The target was an EthD domain-containing protein from leotiomyceta.

Target sequence: MAPQKQLVLKLTSFRYKKEGISWKDFHEYGARHHAPMAARIQERHGAYKITHVYTPPITKSLITEKLPWALRPGWKLDDHDVSISMYVPDPETLQAIIADPEFQSLVAGEDHILDQERATVTAGWEEVFLDEGKIVDVERESWEALTAMGQDSKKTSAPEDVRI

Starting nanobody, numbered sequentially along the chain: QVQLQQSGGGLVQAGGSLRLSCAASGRTSSIALMGWFRQAPGKEREFVGGIYMLDGYTTYADSVRGRFTISRDDAKATVYLQMNSLKPEDTAVYYCATKVILRPGLNFRSEYIWGQGTQVTVSS

The two are predicted to dock like this:
């Protein structure tokens, strides 16, 4: 059965490793502690997927040294150290995850690993056109779905210490 | 509230060992992370190592990895820092620190609660 488009809210944070922690330890913290715990918590709230993309110095040079044609004139090379993406059906699922006491405990322990002052976050509705090597031929989600998300977001302010 | 009681520290020769303890009392279920920071004269306070309460995961600064070990005793709400192969560069005031959940929910807040510090001096 071909995949069908579903309304998927993707929230991505772009984060920076703190000085004094090696890249090996930074990756192990994410892969062996943070992501497994976050995955269990998010699974019980109905999240679809969690991904980490690490961009240490060796991979940051990939564009400039091996793929210079990918950097168009006037484009900037992003310097974040990891991006973390959460895939959920709606903003209410994200609220439930953020409010989970175990998630808050997990996030509270990040400050010695991450330079939180530099972190950024974005959210949006994901559209998939090629998935696992196959073209997805489904009806496009409408602008109305994005408008519905905006209405729900008016009810919530960001907590002081939460970093997703 | 969470209260911290540090013990250990002192003077030791290079290559020697010390063990620091940090016992927490009060609302210990609100502790997300227990660990140590250190501050040498004229330097900023730096993370040394810590243990996460959810899963027991330990993490260390590069400068101490392989020489320092953190363990916990859940029955006593106590965390230990075993410091081996000490170097003069390890000389600092060591602070026990806990990251505590002050307010759960959508208005989530957390902060560090600090011990008073103990001097560790490593002579050459």
């Amino acid at each position: 059965m071909a995949p069908q488009k579903q309304l998927v809210l993707k929230l991505t944070s772009f984060r920076y490793k703190k000085e004094g922690i090696s890249w090996k330890d930074f990756h192990e913290y994410g892969a062996r502690h943070h992501a497994p715990m976050a995955a269990r918590i998010q699974e019980r709230h109905g999240a679809y997927k969690i991904t980490h993309v690490y961009t240490p110095p060796i991979t940051k040079s990939l564009i400039t040294e091996k793929l210079p044609w990918a950097l168009r004139p006037g484009w900037k090379l992003d310097d974040h150290d990891v991006s973390i993406s959460m895939y959920v059906p709606d903003p209410e699922t994200l609220q439930a995850i953020i409010a989970d006491p175990e998630f808050q405990s997990l996030v509270a322990g990040e400050d010695h690993i991450l330079d939180q002052e530099r972190a950024t976050v974005t959210a949006g509705w994901e559209e998939v056109f090629l998935d696992e090597g196959k073209i997805v031929d489904v009806e496009r989600e409408s602008w109305e779905a994005l408008t519905a998300m905006g209405q729900d977001s008016k009810k919530t302010s960001a907590p002081e210490d939460v970093r997703i | 509230q969470v209260q911290l009681q540090q013990s250990g520290g002192g003077l030791v020769q290079a290559g020697g060992s010390l063990r620091l303890s940090c016992a927490a009392s009060g609302r210990t279920s609100s502790i997300a992370l227990m660990g140590w920071f250190r501050q040498a004269p004229g330097k900023e306070r730096e993370f040394v190592g810590g243990i996460y309460m959810l899963d027991g995961y330990t993490t260390y600064a590069d400068s101490v990895r392989g020489r320092f070990t953190i363990s916990r005793d859940d029955a006593k709400a106590t965390v230990y820092l075993q410091m081996n192969s000490l170097k003069p560069e390890d000389t600092a005031v060591y602070y026990c620190a806990t990251k505590v959940i002050l307010r759960p929910g959508l208005n989530f807040r957390s902060e560090y609660i600090w011990g008073q510090g103990t001097q560790v001096t490593v002579s050459s």

All structures were computed models, and all binding outcomes were predicted from them rather than measured.

## Step 1: D55E

D55E lengthened a CDR2 aspartate that hydrogen-bonded to target His33 and touched Met37. The variant was a far poorer predicted binder than the starting design, which remained the template, or best design so far. Glu55 kept the hydrogen bond and the Met37 contact but no longer lay closely against His33, suggesting that the longer side chain fitted poorly.

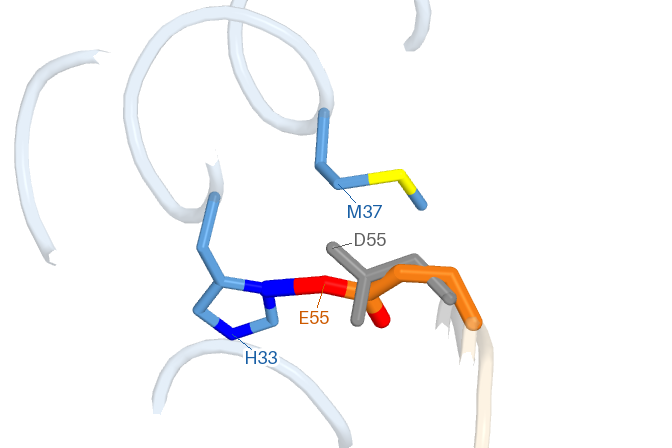
D55E beside target His33 and Met37, with the old side chain gray, the new one orange and target residues blue. Only one of the repeated predictions is pictured each time, with dashes for its possible hydrogen bonds; the text follows the consensus of the predictions, so the two can differ.

## Step 2: Y57K

Y57K replaced a CDR2 tyrosine that rested against target Tyr29 and His33 and hydrogen-bonded to the Tyr29 backbone. The result was a large predicted loss, and the change was dropped. No reliable complex emerged, perhaps because flexible lysine could not reproduce the fit of a flat ring tipped with a hydroxyl.

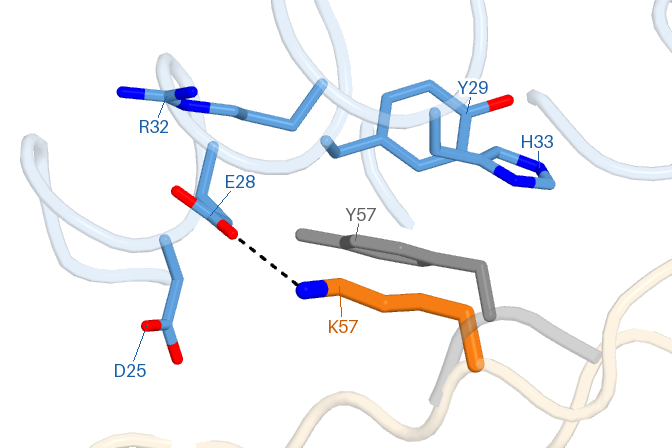
Y57K near target Glu28, Tyr29, Arg32 and His33.

## Step 3: Y52H

Y52H altered a CDR2 tyrosine that touched target Tyr29, His33, Gly109 and His112, hydrogen-bonding to His112 and the Gly109 backbone. The change was predicted to improve binding and entered the template. His52 gave up those bonds and the His112 contact but hydrogen-bonded to His33. Binder Phe47 and Ile101 also gained contact with target Ile21 and Ser105, respectively. The smaller ring may have let the surfaces settle together better.

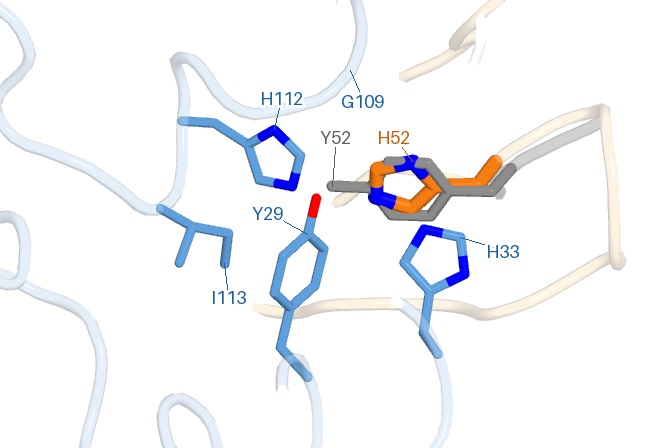
Y52H among target Tyr29, His33, Gly109 and His112.

## Step 4: H52V/K99H/I101V

H52V/K99H/I101V replaced the new histidine and two CDR3 residues. Lys99 had formed a salt bridge with target Asp111 and a hydrogen bond to the Ala108 backbone, while Ile101 touched target Ser105. The variant was far inferior by the score and was discarded. It could not be placed reliably. Losing the polar interactions of His52 and Lys99 was a plausible cause, though no change was isolated.

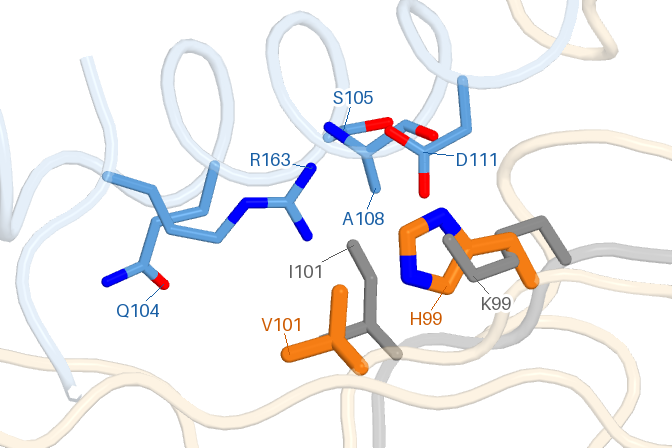
K99H/I101V near target Ser105, Ala108 and Asp111.

## Step 5: A32N/G105Y/L106W

A32N/G105Y/L106W enlarged CDR1 Ala32, which touched target Ser105, and two CDR3 residues. The Gly105 backbone had hydrogen-bonded to target Gln104, and Leu106 had contacted target Ala99. Together the changes were predicted to be very harmful, and none was kept. The binding geometry was uncertain, and the added bulk may have crowded the target's helical surface.

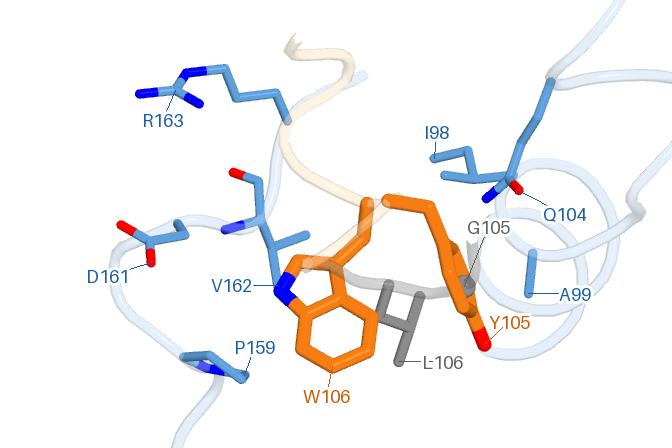
G105Y/L106W laid onto the template's pose, near target Ile98, Ala99 and Gln104.

## Step 6: H52L/Y57N/Y112L

H52L/Y57N/Y112L removed both CDR2 rings lying against target Tyr29 and His33, along with a CDR3 tyrosine that grazed target Asp111 and His112. A large predicted loss left the template unchanged. Modeling gave no dependable arrangement, possibly because so much aromatic surface disappeared at once.

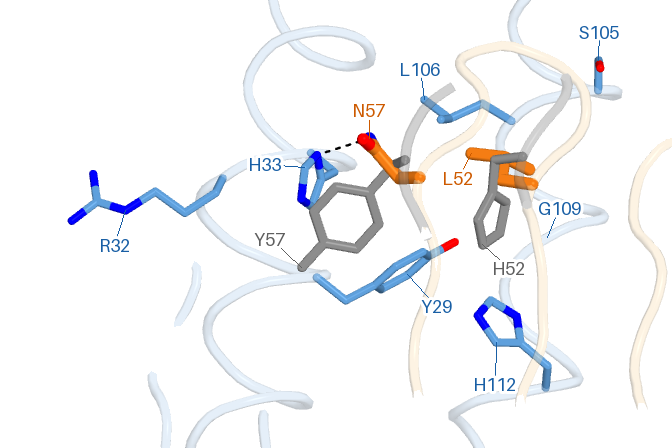
H52L/Y57N near target Tyr29, Arg32, His33 and Gly109.

## Step 7: L54G/S110Y/Y112F

L54G/S110Y/Y112F changed CDR2 Leu54, which contacted target Met37, and CDR3 Ser110 and Tyr112, which only brushed the target at Ala108 and at Asp111 and His112, respectively. The set was predicted to impair binding greatly and was rejected. Tyr110 met target Ala108 and hydrogen-bonded to the Gln104 backbone, but Gly54 scarcely reached Met37 and Phe112 made no consistent contact. Framework contacts with target Ile21 and His112 also diminished, and the losses apparently outweighed the gains.

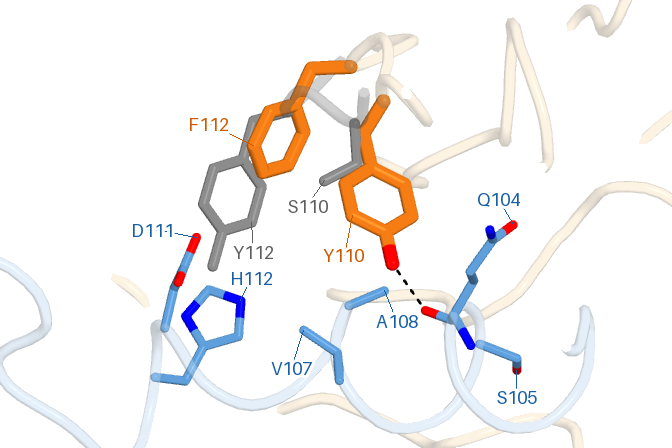
S110Y/Y112F near target Gln104, Ala108, Asp111 and His112.

## Step 8: V100A

V100A trimmed a CDR3 valine that had no persistent contact with the target. The change was predicted to be harmless but offered no clear gain, so the template kept valine. Ala100 also stayed off the interface, which probably explained the tolerance.

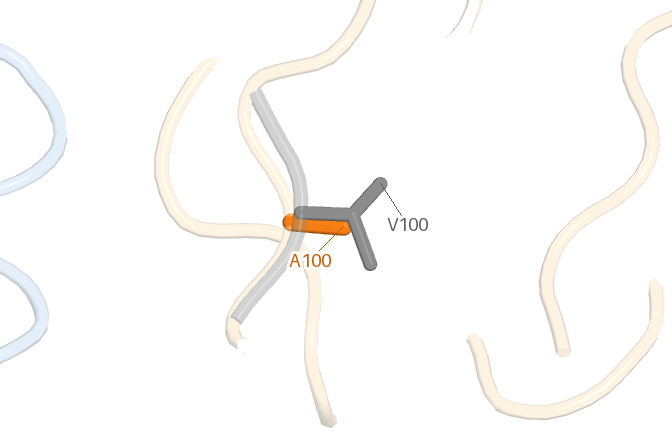
V100A, with no target residue close enough to draw.

## Step 9: L54I/D55S/P104L

L54I/D55S/P104L altered the CDR2 pair beside target Met37, including the aspartate bonded to His33, and a CDR3 proline that lightly touched target Gln104. This far poorer predicted binder was set aside. Its contacts could not be assigned with confidence. Serine may have failed to replace aspartate, although altered branching or loop flexibility could also have contributed.

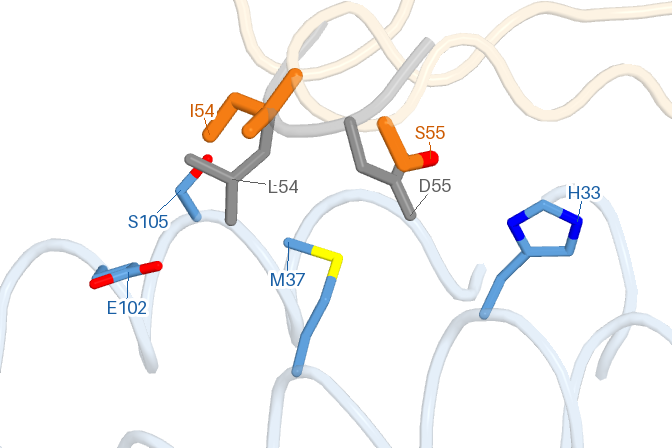
L54I/D55S near target His33, Met37, Glu102 and Ser105.

## Step 10: M53A/L102I/Y112W

M53A/L102I/Y112W changed CDR2 Met53 and CDR3 Leu102, neither in regular contact with the target, and Tyr112, at the fringe of target Asp111 and His112. The variant was superior by the score and became the template. Trp112 lay against Asp111, while Ala53 and Ile102 remained disengaged. Binder Leu106 gained target Ile98, Phe108 gained target Val107, and Ile101 shifted from target Ser105 to Gln104. The broader tryptophan ring plausibly helped, but the other changes may have reshaped the loops, so credit belonged to the set.

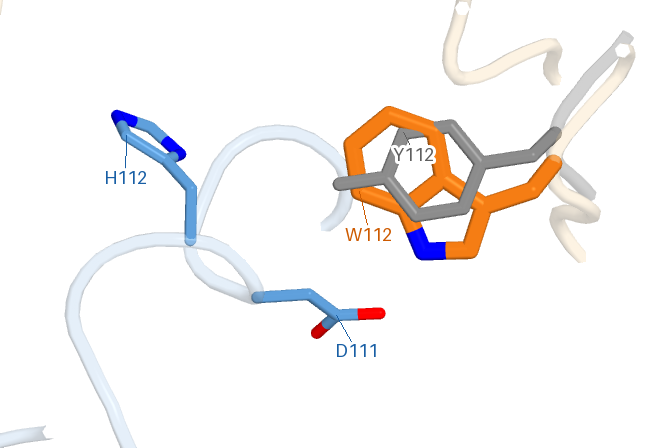
Y112W beside target Asp111 and His112.

## Step 11: Y57L/G105Y/F108H

Y57L/G105Y/F108H affected both CDR2 and CDR3. Tyr57 now touched target Tyr29, Arg32 and His33 and hydrogen-bonded to the Glu28 and Tyr29 backbones. Gly105 bonded to target Gln104, and Phe108 contacted target Gln104 and Val107. Predicted binding was severely impaired, and the template stood. No credible complex was obtained, leaving both the missing tyrosine and a disturbed CDR3 as possible causes.

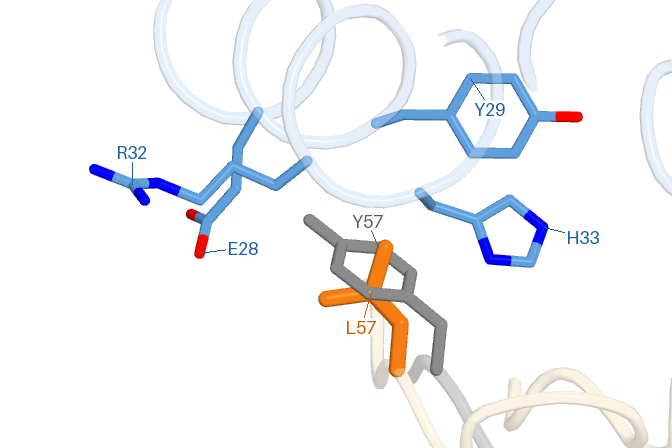
Y57L near target Glu28, Tyr29, Arg32 and His33.

## Step 12: D55Y

D55Y put a large ring in place of the aspartate adjoining target His33 and Met37. The predicted loss was large, and aspartate was retained. Tyr55 touched target Met37 and Leu106 and hydrogen-bonded to Glu102, but left His33. Binder His52 also lost contact with His33, and Leu54 with target Met37 and Ser105. The ring seemed to make its contacts at its neighbors' expense.

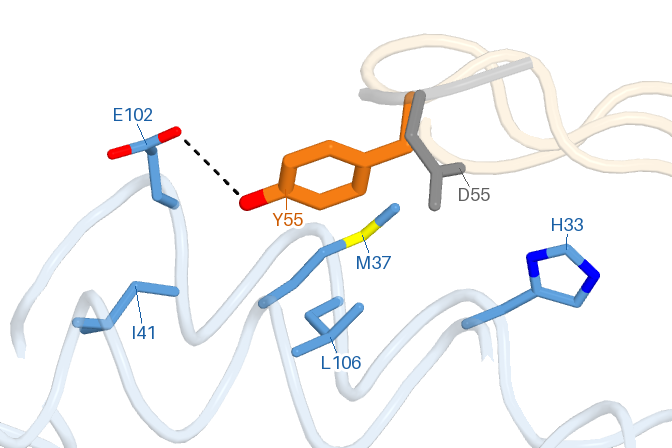
D55Y among target His33, Met37, Glu102 and Leu106.

## Step 13: R103E

R103E reversed the charge of a CDR3 residue with no lasting target contact. Predicted binding was essentially unchanged, and the template kept arginine. Glu103 likewise found no stable partner, suggesting that charge mattered little here.

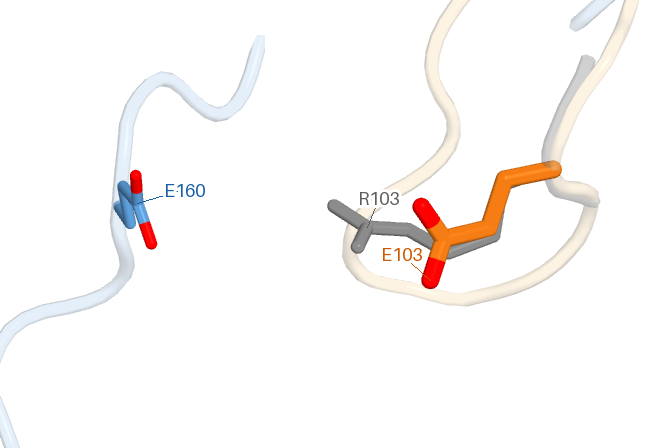
R103E near target Glu160.

## Step 14: D55E/I101H/R109Y

D55E/I101H/R109Y extended the aspartate bonded to target His33 and replaced CDR3 Ile101, which touched target Gln104, and Arg109, which had no regular partner. The combination was predicted to be strongly harmful and was not adopted. Its placement was unreliable. D55E alone had been damaging in step 1 and may have sufficed here.

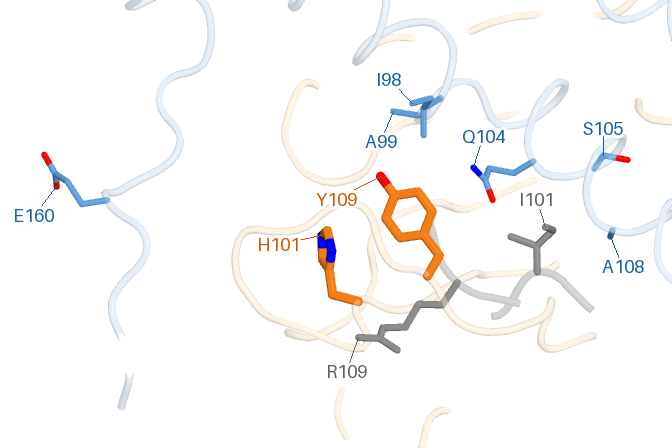
I101H/R109Y near target Gln104, Ser105 and Ala108.

## Step 15: Y57N

Y57N substituted a small amide for the tyrosine spanning target Glu28, Tyr29, Arg32 and His33. By the score, the variant was far inferior, so tyrosine stayed. Asn57 touched only His33, and binder Lys99 lost its hydrogen bond to the target Ala108 backbone. Asparagine was probably too short to cover the helix and reach its backbone.

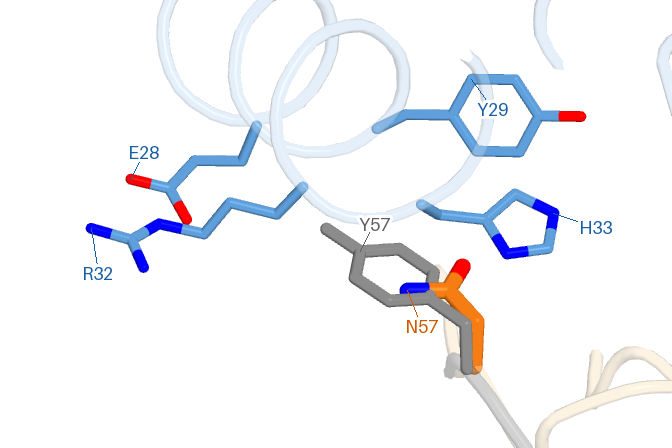
Y57N beside target Glu28, Tyr29, Arg32 and His33.

## Step 16: H52Y/Y57R/G105K

H52Y/Y57R/G105K reverted His52, which now touched target His33 and hydrogen-bonded to the Ser105 backbone. It also put positive charges in place of Tyr57, beside target Arg32, and Gly105, beside target Gln104. The outcome was a large predicted loss, and the changes were discarded. No trustworthy binding mode emerged. Undoing Y52H and removing Tyr57 probably both contributed, given the earlier single changes.

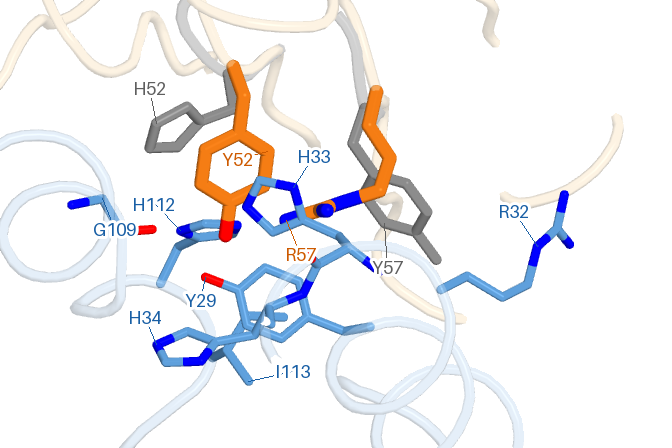
H52Y/Y57R laid onto the template's pose, near target Tyr29, Arg32, His33 and His112.

## Resulting design

The best design came from step 10 and carried Y52H/M53A/L102I/Y112W. It was a far better predicted binder than the start, with moderate confidence in its modeled interface.

Final sequence: QVQLQQSGGGLVQAGGSLRLSCAASGRTSSIALMGWFRQAPGKEREFVGGIHALDGYTTYADSVRGRFTISRDDAKATVYLQMNSLKPEDTAVYYCATKVIIRPGLNFRSEWIWGQGTQVTVSS

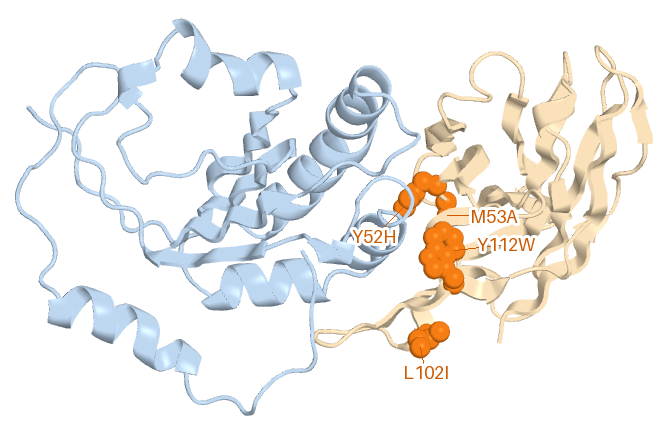
The final complex, with the target pale blue, the binder pale orange and side chains differing from the start as orange spheres.

## What the predictions favored

The predictions favored a closely fitted CDR2 against the target's Tyr29, His33 and Met37. Binder position 57 preferred tyrosine, which offered both a ring and hydrogen bonds to the target backbone, over lysine or asparagine. Position 55 preferred short aspartate to glutamate or tyrosine, and position 52 preferred compact histidine to tyrosine.

Other preferences were less certain because they came from combined changes. The favored binder had hydrophobic Leu54 against target Met37, and positive Lys99 and broad Trp112 at target Asp111. Its small Gly105 and hydrophobic Ile101, Leu106 and Phe108 lined the target from Gln95 to Val107. Framework Phe47, Asp62 and Arg65 also made contacts but were never varied.

Binder positions 100 and 103 tolerated the changes tried, without benefit. The predictions argued against enlarging Asp55, replacing Tyr57 and, more tentatively, adding bulk at Gly105.